# Mutating a minibinder against a gecko galectin-4-like protein

The target is a galectin-4-like protein from Gekkoninae, possibly a single domain of it.

Target sequence: MTLEPDTYDMPFYWRISGGLRLESTVVLAGLIPEQSKRFYIQFANGQYERAKALRLEAHFDDLPYMAIVTLNCFEDRPRIKESPLKPGRRFTIKINVTRNSYKIFANGRFLDEFPHCFPPKDAIFLEMDGDVMLEELKFLPPHPAGH

Starting binder sequence: MSLKAKFALVILAIGLFQMFEDKARERFRGNPEEIRKAMERLSKARDEVYKAIKNGDLETVERILSELFEEFF

Predicted complex (target, then binder):
């Protein structure tokens, strides 16, 4: 299912019927306000009492004096990536759900191949919050066999 | 305090604030207005913690985090 192009308020919650499918792709796109400090995109196995499948945080604060993205599952120590995301600019986050990992791209730049901490089919909730405007959410199906 | 040490503290704070946010959302489940208020408060506290780290003010970092632990745990 794909959201119609619009602007959606934060916090944003979306139930992923059947969880994340192997070989599918999630695309999130929108606008980062000029004064954005941070926002996150999180996939989890529930809305409240939950285990995090993948939490991506974008950080634009003065310290460490660079834009970073952090990535973690559960309550694990985050991985740190330099980020092409910028306040005042549009963004696109693409996540390819592979058999073994999430392949994560920000504005077309590969960020990381993040191993699954638990099966993607159990990632049944999407949550976004922070200084961000979501305009598009797409769940692209797996490619047909033989292509 | 070195830039590496400040960066390490920010990374630890990122994890801690994820915990506080989760606890707030759990505590106020079904109450979107209370969740919004809690998230705004936590965002301001995170700003203060980051500012304190930048300035090497570890006493303020400890005080703020201790207050949040008392409140949520």
């Amino acid at each position: 299912m794909t959201l119609e192009p619009d602007t959606y308020d934060m916090p944003f919650y979306w139930r992923i019927s059947g969880g994340l499918r192997l070989e599918s792709t999630v695309v999130l796109a929108g606008l980062i306000p000029e004064q954005s400090k941070r926002f996150y995109i999180q996939f989890a196995n529930g809305q409240y009492e939950r285990a995090k499948a993948l939490r991506l945080e974008a950080h634009f604060d003065d310290l460490p004096y660079m834009a970073i993205v952090t990535l973690n599952c559960f309550e694990d120590r985050p991985r740190i990536k330099e980020s092409p995301l910028k306040p005042g600019r549009r963004f696109t986050i693409k996540i390819n759900v592979t058999r073994n990992s999430y392949k994560i791209f920000a504005n077309g730049r590969f960020l990381d191949e993040f191993p699954h901490c638990f099966p993607p089919k159990d990632a049944i909730f999407l949550e976004m919050d922070g200084d961000v405007m979501l305009e598009e959410l797409k769940f692209l199906p797996p490619h047909p066999a033989g292509h | 305090m070195s830039l590496k040490a400040k960066f390490a503290l920010v990374i630890l704070a990122i994890g801690l604030f994820q915990m506080f946010e989760d606890k707030a959302r759990e505590r106020f489940r079904g109450n979107p207005e209370e969740i919004r208020k809690a998230m705004e408060r936590l965002s301001k506290a995170r700003d203060e913690v980051y500012k304190a780290i930048k300035n090497g003010d570890l006493e303020t970092v400890e005080r703020i985090l201790s207050e949040l632990f008392e409140e949520f745990f």

All structures and binding outcomes here are computed predictions, not measurements.

## Mutant 1

Q: The starting binder is the working design. Its Ile14 (helix 1) rests on target His59, and its Asp47 (helix 2) forms salt bridges with target Lys37 and Arg38. What follows from Ile14 to His and Asp47 to Ile?

A: The mutant is a far poorer predicted binder, with no reliable placement on the target. Losing a nonpolar contact, the salt bridges or both could be responsible.

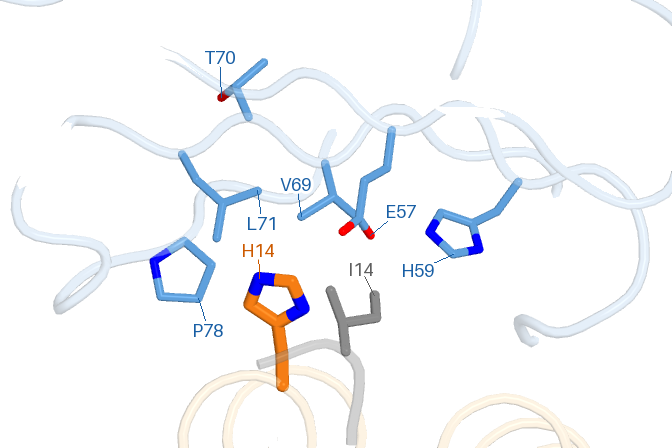
Ile14 to His near target His59 and Thr70, with the old side chain gray, the new one orange and target residues blue. Throughout, dashed lines are the polar contacts of just the one model drawn; the description keeps to bonds found in a majority of the models.

## Mutant 2

Q: In the binder, Ile11 touches target Ile80, Gln18 hydrogen-bonds to target Glu57 and Asn72, Arg29 lies against target Tyr48, and Ser43 hydrogen-bonds to target Arg38. What about Ile11 to Leu, Gln18 to Lys, Arg29 to Tyr and Ser43 to Gln?

A: The result is a much poorer predicted binder whose position is uncertain. One plausible cost is that lysine cannot accept hydrogen bonds as Gln18 can, and brings positive charge near target Arg55.

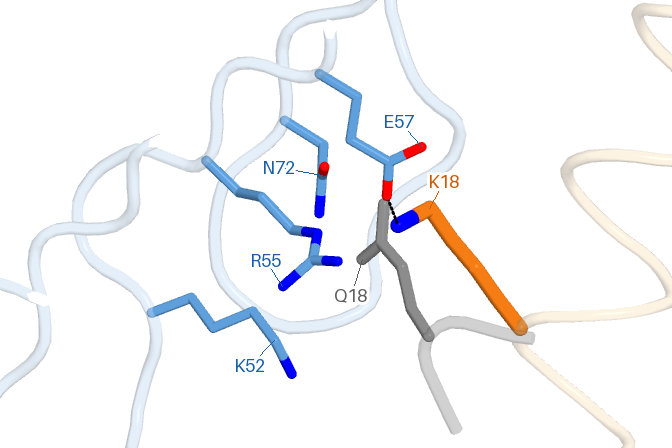
Gln18 to Lys beside target Arg55, Glu57 and Asn72.

## Mutant 3

Q: Binder Ile11 meets target Ile80, and Tyr50 leans on target Asp61. How do Ile11 to Phe and Tyr50 to Arg fare?

A: They make a far poorer predicted binder. Phe11 adds contacts with target Leu63 and Ile68, and Arg50 pairs with target Asp61, but binder Ile53 loses target Leu63 and Lys54 loses its salt bridge to target Asp62. The new side chains may displace useful neighbors.

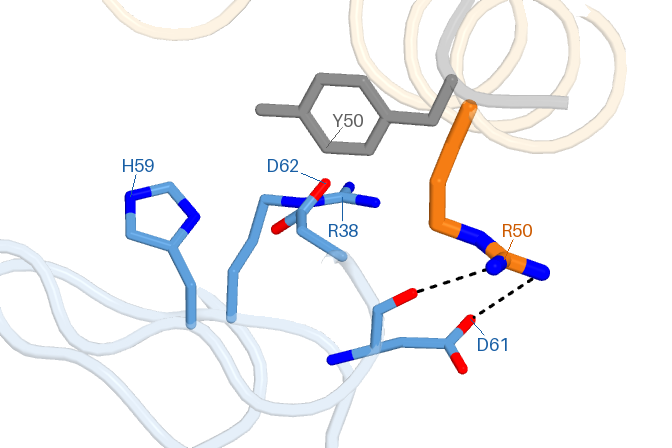
Tyr50 to Arg near target Asp61 and Asp62.

## Mutant 4

Q: Binder Phe7 touches target Pro64 and Ile80, Asp22 pairs with target Arg50 and Lys52, Arg25 pairs with target Glu127 and Asp129, and Ser43 bonds to target Arg38. What comes of Phe7 to Ile, Asp22 to Tyr, Arg25 to Ile and Ser43 to Tyr?

A: A far poorer predicted binder emerges, in a shifted position. Tyr22 bonds to the backbone of target Phe74, but Ile25 only grazes the target and Tyr43 has no lasting contact. The lost salt bridges probably contribute.

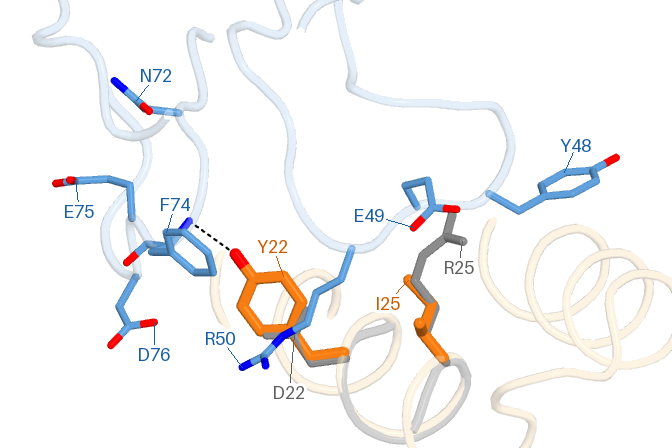
Arg25 to Ile and Asp22 to Tyr near target Glu49, Arg50 and Phe74, with the old binder laid onto the new pose.

## Mutant 5

Q: On helix 1, Gly15 has no stable contact, while Asp22 pairs with target Arg50 and Lys52 but sits near the like-charged target Glu75. What do Gly15 to Trp and Asp22 to Gly do?

A: This mutant is a better predicted binder and becomes the working design. Trp15 lies across target Asp76, Arg77 and Pro78 and hydrogen-bonds to the backbone of Glu75. Its broad ring likely covers unused loop surface, while Gly22 may relieve repulsion.

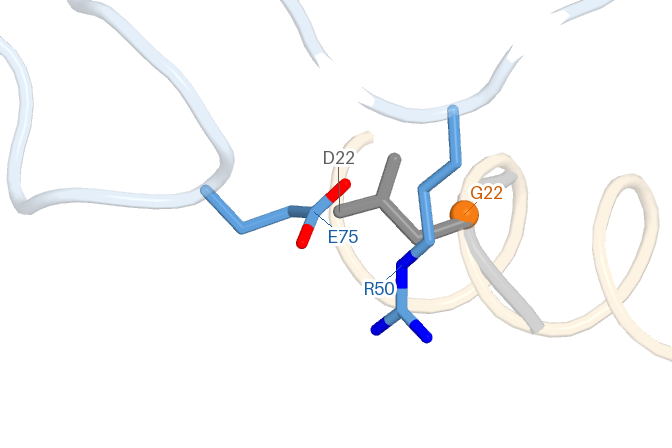
Asp22 to Gly near target Arg50 and Glu75, with the old binder laid onto the new pose.

## Mutant 6

Q: Binder Glu21 pairs with target Arg55 and Arg25 with target Glu127; Glu26 brushes target Arg50, and Ile35 rests on target Tyr48. What is the effect of Glu21 to Val, Arg25 to Ala, Glu26 to Ala and Ile35 to Glu?

A: It is a much poorer predicted binder, lacking a dependable pose. Removing salt bridges while charging a nonpolar contact could explain this.

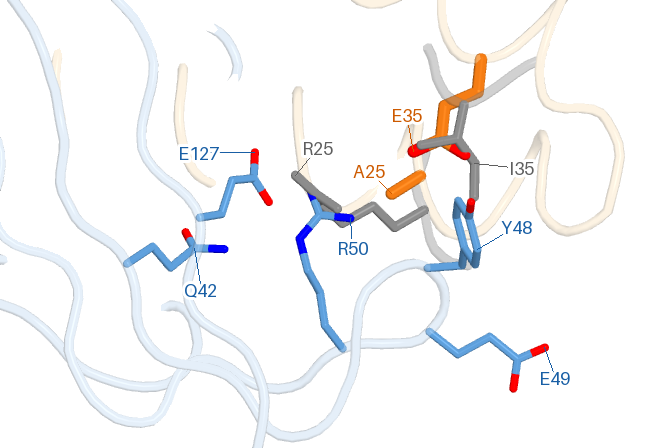
Arg25 to Ala and Ile35 to Glu near target Tyr48, Arg50 and Glu127.

## Mutant 7

Q: Binder Phe7 now touches target Leu63 and Met66, and Val10 touches target Asp62 and Leu63. How do Phe7 to Leu and Val10 to Phe compare?

A: The pair gives a poorer predicted binder. Phe10 extends to target His59 and Ile68, whereas Leu7 keeps only target Leu63. The added packing may not repay the loss at position 7.

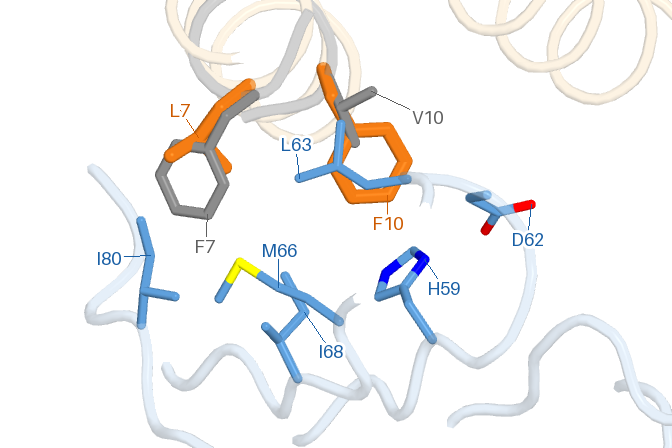
Val10 to Phe and Phe7 to Leu near target His59, Leu63 and Met66.

## Mutant 8

Q: Binder Arg25 pairs with target Glu127, and Arg29, in the binder's loop, now pairs with target Glu49. What happens with Arg25 to Tyr and Arg29 to Lys?

A: The mutant is a poorer predicted binder. Tyr25 lies against target Tyr48 and Arg50, and Lys29 finds no steady partner. Both salt bridges vanish, suggesting that positive charge helps only if it reaches the acid.

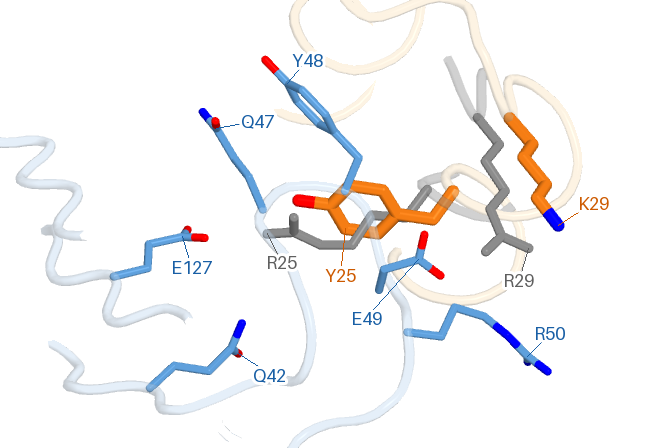
Arg25 to Tyr and Arg29 to Lys near target Tyr48, Glu49 and Glu127.

## Mutant 9

Q: Binder Ile14 touches target His59 and Thr70, Arg29 pairs with target Glu49, Tyr50 meets target Arg38 and Asp62, and Thr60 (helix 3) is free of the target. What about Ile14 to Leu, Arg29 to Pro, Tyr50 to Phe and Thr60 to Ser?

A: Together they yield a far poorer predicted binder. Phe50 keeps its contacts, but Leu14 loses target Thr70 and Pro29 loses the salt bridge. Proline may also distort the loop, since these losses alone seem small for such a drop.

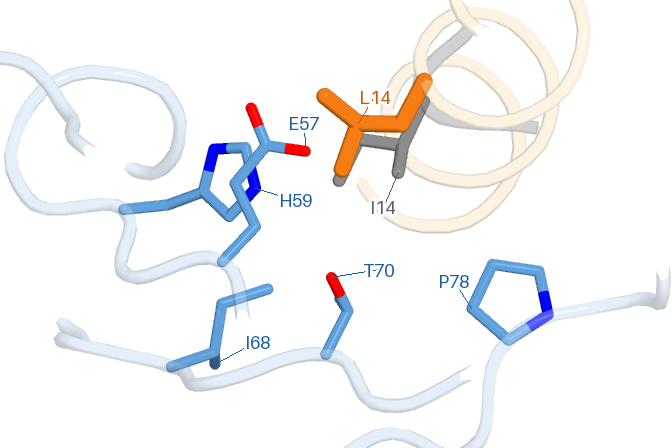
Ile14 to Leu near target His59 and Thr70.

## Mutant 10

Q: Binder Phe7 contacts target Leu63 and Met66, Pro32 contacts target Tyr48, and Ala13 and Ser43 currently have no steady partners. What follows from Phe7 to Asn, Ala13 to Val, Pro32 to Glu and Ser43 to Asp?

A: A poorer predicted binder results. Asp43 gains salt bridges with target Lys37 and Arg38, but Asn7 touches only target Pro64, and Glu32 merely skims target Tyr48. Lost nonpolar packing probably outweighs the new charge pairs.

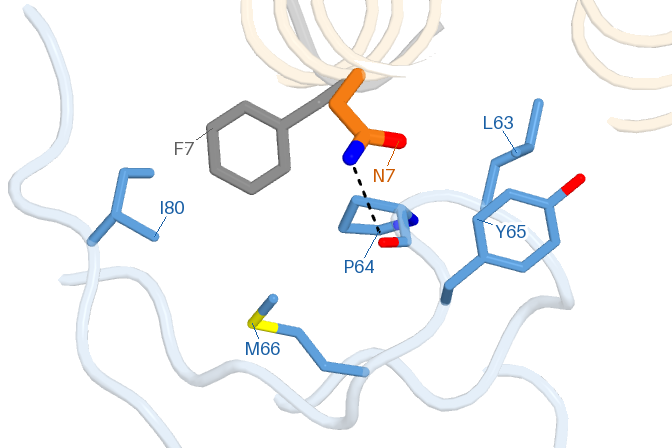
Phe7 to Asn near target Leu63, Pro64 and Met66.

## Mutant 11

Q: Binder Leu3 touches target Pro64 and Tyr65, Val10 target Asp62 and Leu63, and Ile11 target Ile80; Arg36 makes no lasting contact. How do Leu3 to Asp, Val10 to Tyr, Ile11 to Leu and Arg36 to His fare?

A: They produce a better predicted binder, the new working design. Tyr10 hydrogen-bonds to target Asp61 while covering Leu63, and His36 reaches target Tyr13. Asp3 and Leu11 keep target Pro64 and Ile80, respectively. Tyrosine's hydroxyl may supply what phenylalanine lacks in mutant 7, though no mutation is isolated.

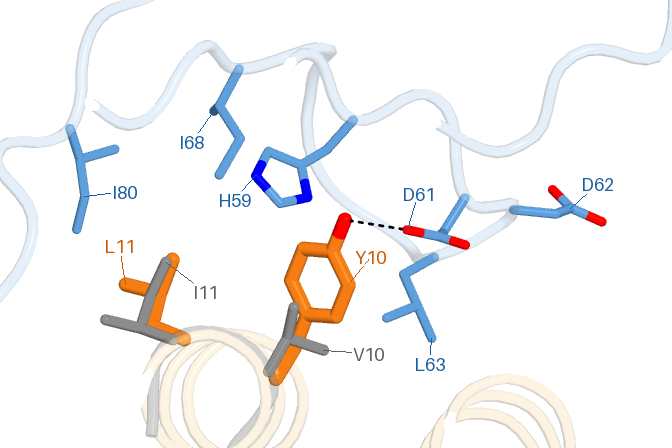
Val10 to Tyr and Ile11 to Leu near target Asp61, Leu63 and Ile80.

## Mutant 12

Q: The backbone of binder Gly22 now hydrogen-bonds to target Arg50, and Arg29 pairs with target Glu49. What do Gly22 to Ala and Arg29 to Pro do?

A: This is a poorer predicted binder. Ala22 touches target Glu75 instead, Pro29 has no partner, and binder Ser43 loses its bonds to target Arg38. The missing polar links are a likely cause.

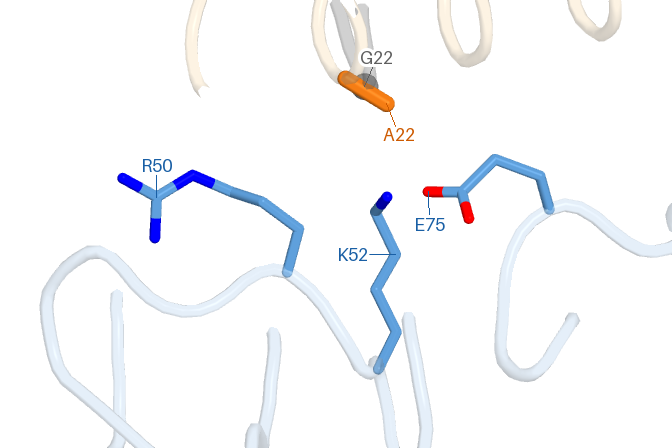
Gly22 to Ala near target Arg50 and Glu75.

## Mutant 13

Q: Binder Trp15 covers the target loop from Glu75 to Pro78, and Gln18 bonds to target Glu57 and Asn72. What comes of Trp15 to Ser and Gln18 to Asp?

A: The mutations make a poorer predicted binder. Ser15 scarcely reaches target Pro78. Asp18 keeps target Asn72 and gains Lys52, but loses Glu57 and approaches the like-charged Glu75. Uncovering the loop and adding repulsion could both matter.

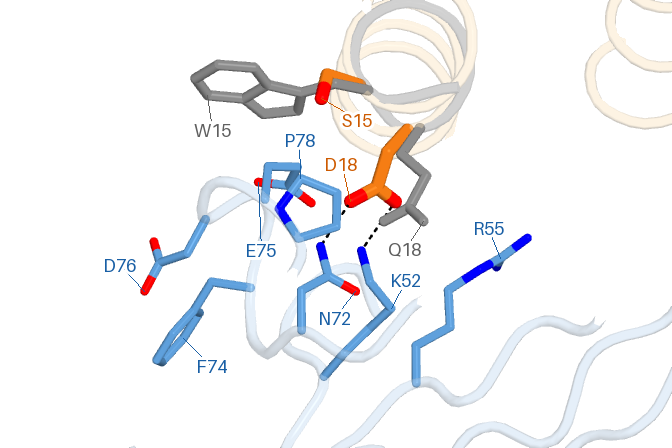
Gln18 to Asp and Trp15 to Ser near target Lys52, Asn72, Glu75 and Pro78.

## Mutant 14

Q: Binder Lys4 has no steady contact, Glu21 pairs with target Arg55, Lys23 sits near target Arg50, and Asp47 pairs with target Lys37 and Arg38. What about Lys4 to Pro, Glu21 to Tyr, Lys23 to Arg and Asp47 to Met?

A: The outcome is a far poorer predicted binder with no trustworthy pose. Acids facing basic target residues are removed, as in mutants 1 and 6, and proline may disturb helix 1.

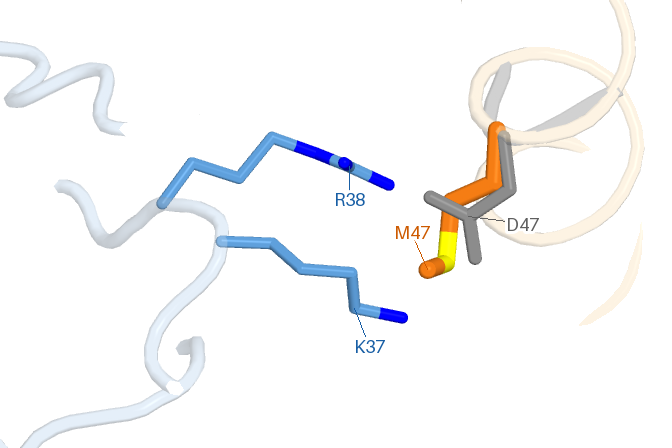
Asp47 to Met near target Lys37 and Arg38, with the mutant laid onto the earlier design's pose.

## Mutant 15

Q: Binder Trp15 covers the target's Glu75 loop, Gly22 bonds to target Arg50, His36 touches target Tyr13, and Arg46 pairs with target Glu57. What happens with Trp15 to Gly, Gly22 to Asp, His36 to Arg and Arg46 to Lys?

A: The mutant is a much poorer predicted binder, and it shifts on the target. Asp22 regains its salt bridges, but Gly15 and Arg36 lose contact. Lys46 misses target Glu57 yet stays near the like-charged Arg55. Undoing earlier gains probably accounts for much of this.

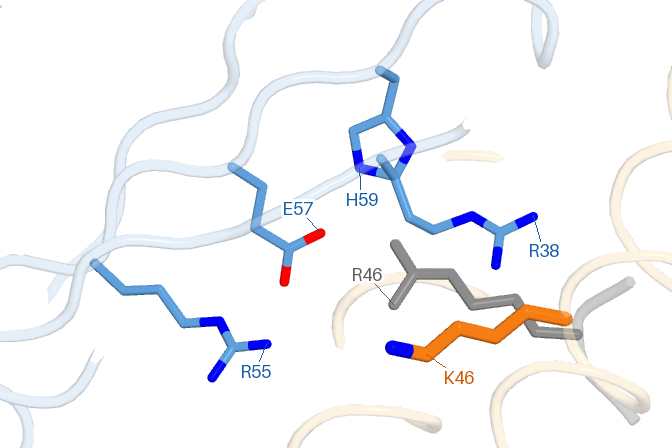
Arg46 to Lys near target Arg38, Arg55 and Glu57.

## Mutant 16

Q: Binder Trp15 lies on target Asp76, Arg77 and Pro78, and Ser43 hydrogen-bonds to target Arg38. How do Trp15 to Ala and Ser43 to Asn compare?

A: They leave a poorer predicted binder. Ala15 just grazes target Pro78, and Asn43 has no stable contact. Every mutant that shrinks Trp15 loses ground, which supports a role for its ring, although other mutations always accompany the change.

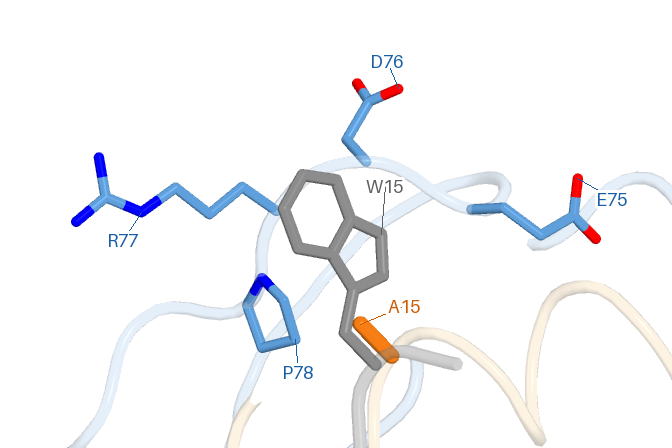
Trp15 to Ala beside the target loop from Glu75 to Pro78.

## Mutant 17

Q: Binder Lys4 lacks a steady partner, while Arg46 pairs with target Glu57 and sits near target Arg38 and Arg55. What is the effect of Lys4 to Val and Arg46 to Ile?

A: The result is a far poorer predicted binder that cannot be placed reliably. Position 46 is the likelier cause, since a branched nonpolar side chain offers these charged neighbors no hydrogen bonds.

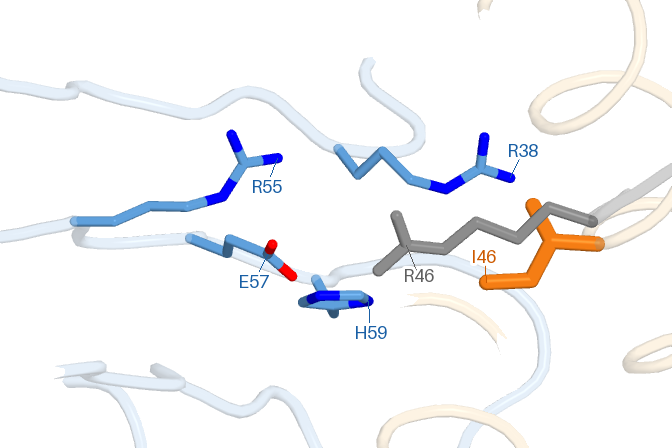
Arg46 to Ile near target Arg38, Arg55 and Glu57.

## Mutant 18

Q: Binder Leu12 has no lasting contact, Glu21 pairs with target Arg55, Arg46 pairs with target Glu57, and Tyr50 touches target Asp61. What follows from Leu12 to Glu, Glu21 to Asp, Arg46 to Gln and Tyr50 to Val?

A: A better predicted binder emerges and takes over as the working design. Glu12 pairs with target Arg77, Asp21 with both target Lys52 and Arg55, and Val50 keeps target Asp61. Gln46 hydrogen-bonds to target Arg38, apparently staying polar without the repulsion of arginine or lysine. The credit cannot be divided among them.

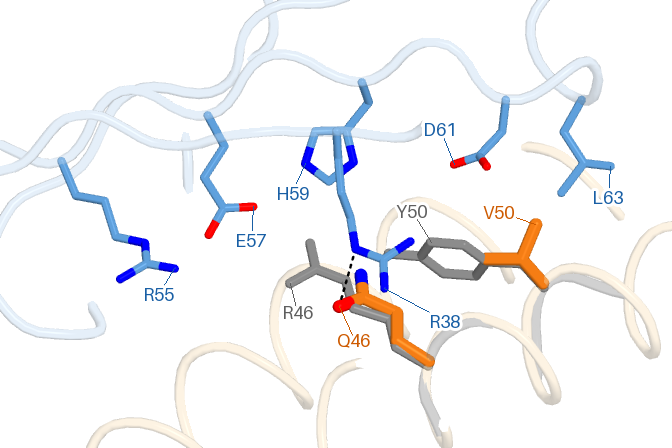
Arg46 to Gln and Tyr50 to Val near target Arg38, Glu57 and Asp61.

## Mutant 19

Q: Binder Tyr10 bonds to target Asp61, Glu12 pairs with target Arg77, Met19 touches target Glu75, and Arg25 engages target Tyr40 and Glu127. What about Tyr10 to Leu, Glu12 to Lys, Met19 to Asn and Arg25 to Val?

A: This mutant is a far poorer predicted binder, and its placement is uncertain. Leucine and valine cannot make the old polar bonds, and Lys12 would likely repel target Arg77.

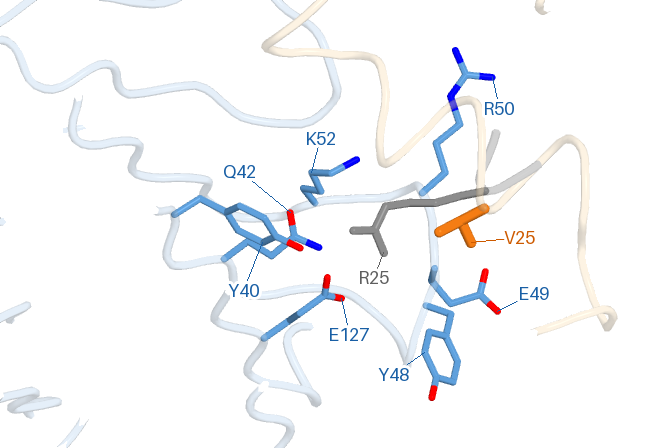
Arg25 to Val near target Tyr40 and Glu127, with the mutant laid onto the earlier design's pose.

## What the target wants

The best design is mutant 18, which also carries the mutations of mutants 5 and 11. It is a far better predicted binder than the start, with a confidently modelled interface.

Final sequence: MSDKAKFALYLEAIWLFQMFDGKARERFRGNPEEIHKAMERLSKAQDEVVKAIKNGDLETVERILSELFEEFF

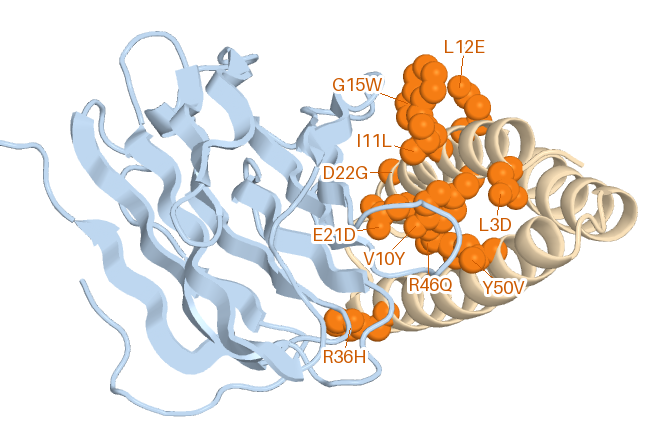
The final complex, with the target pale blue, the binder pale orange and side chains that differ from the start as orange spheres.

Since mutations always come in groups, preferences at single positions are inferences. On binder helix 1, the predictions favor Trp15 over the target's Glu75 to Pro78 loop, Tyr10 against target Asp61 and Leu63, and aliphatic residues at 11 and 14 against target Ile80 and His59. Neutral Gln18 suits target Glu57 and Asn72, and glycine is favored at 22.

They also favor matched charges: binder acids at 12, 21 and 47 facing target Arg77, Lys52 and Arg55, and Lys37 and Arg38, respectively, with arginines at 25 and 29 reaching target Glu127 and Glu49. On helix 2, Pro32, Ile35 and His36 cover target Tyr48, while the uncharged, polar Ser43 and Gln46 bond to target Arg38.

The predictions disfavor shrinking Trp15 or Phe7, replacing either arginine, removing the acids at 21 and 47, enlarging Ser43 and putting a nonpolar residue at 46. A new contact seems to help only when the surrounding ones survive.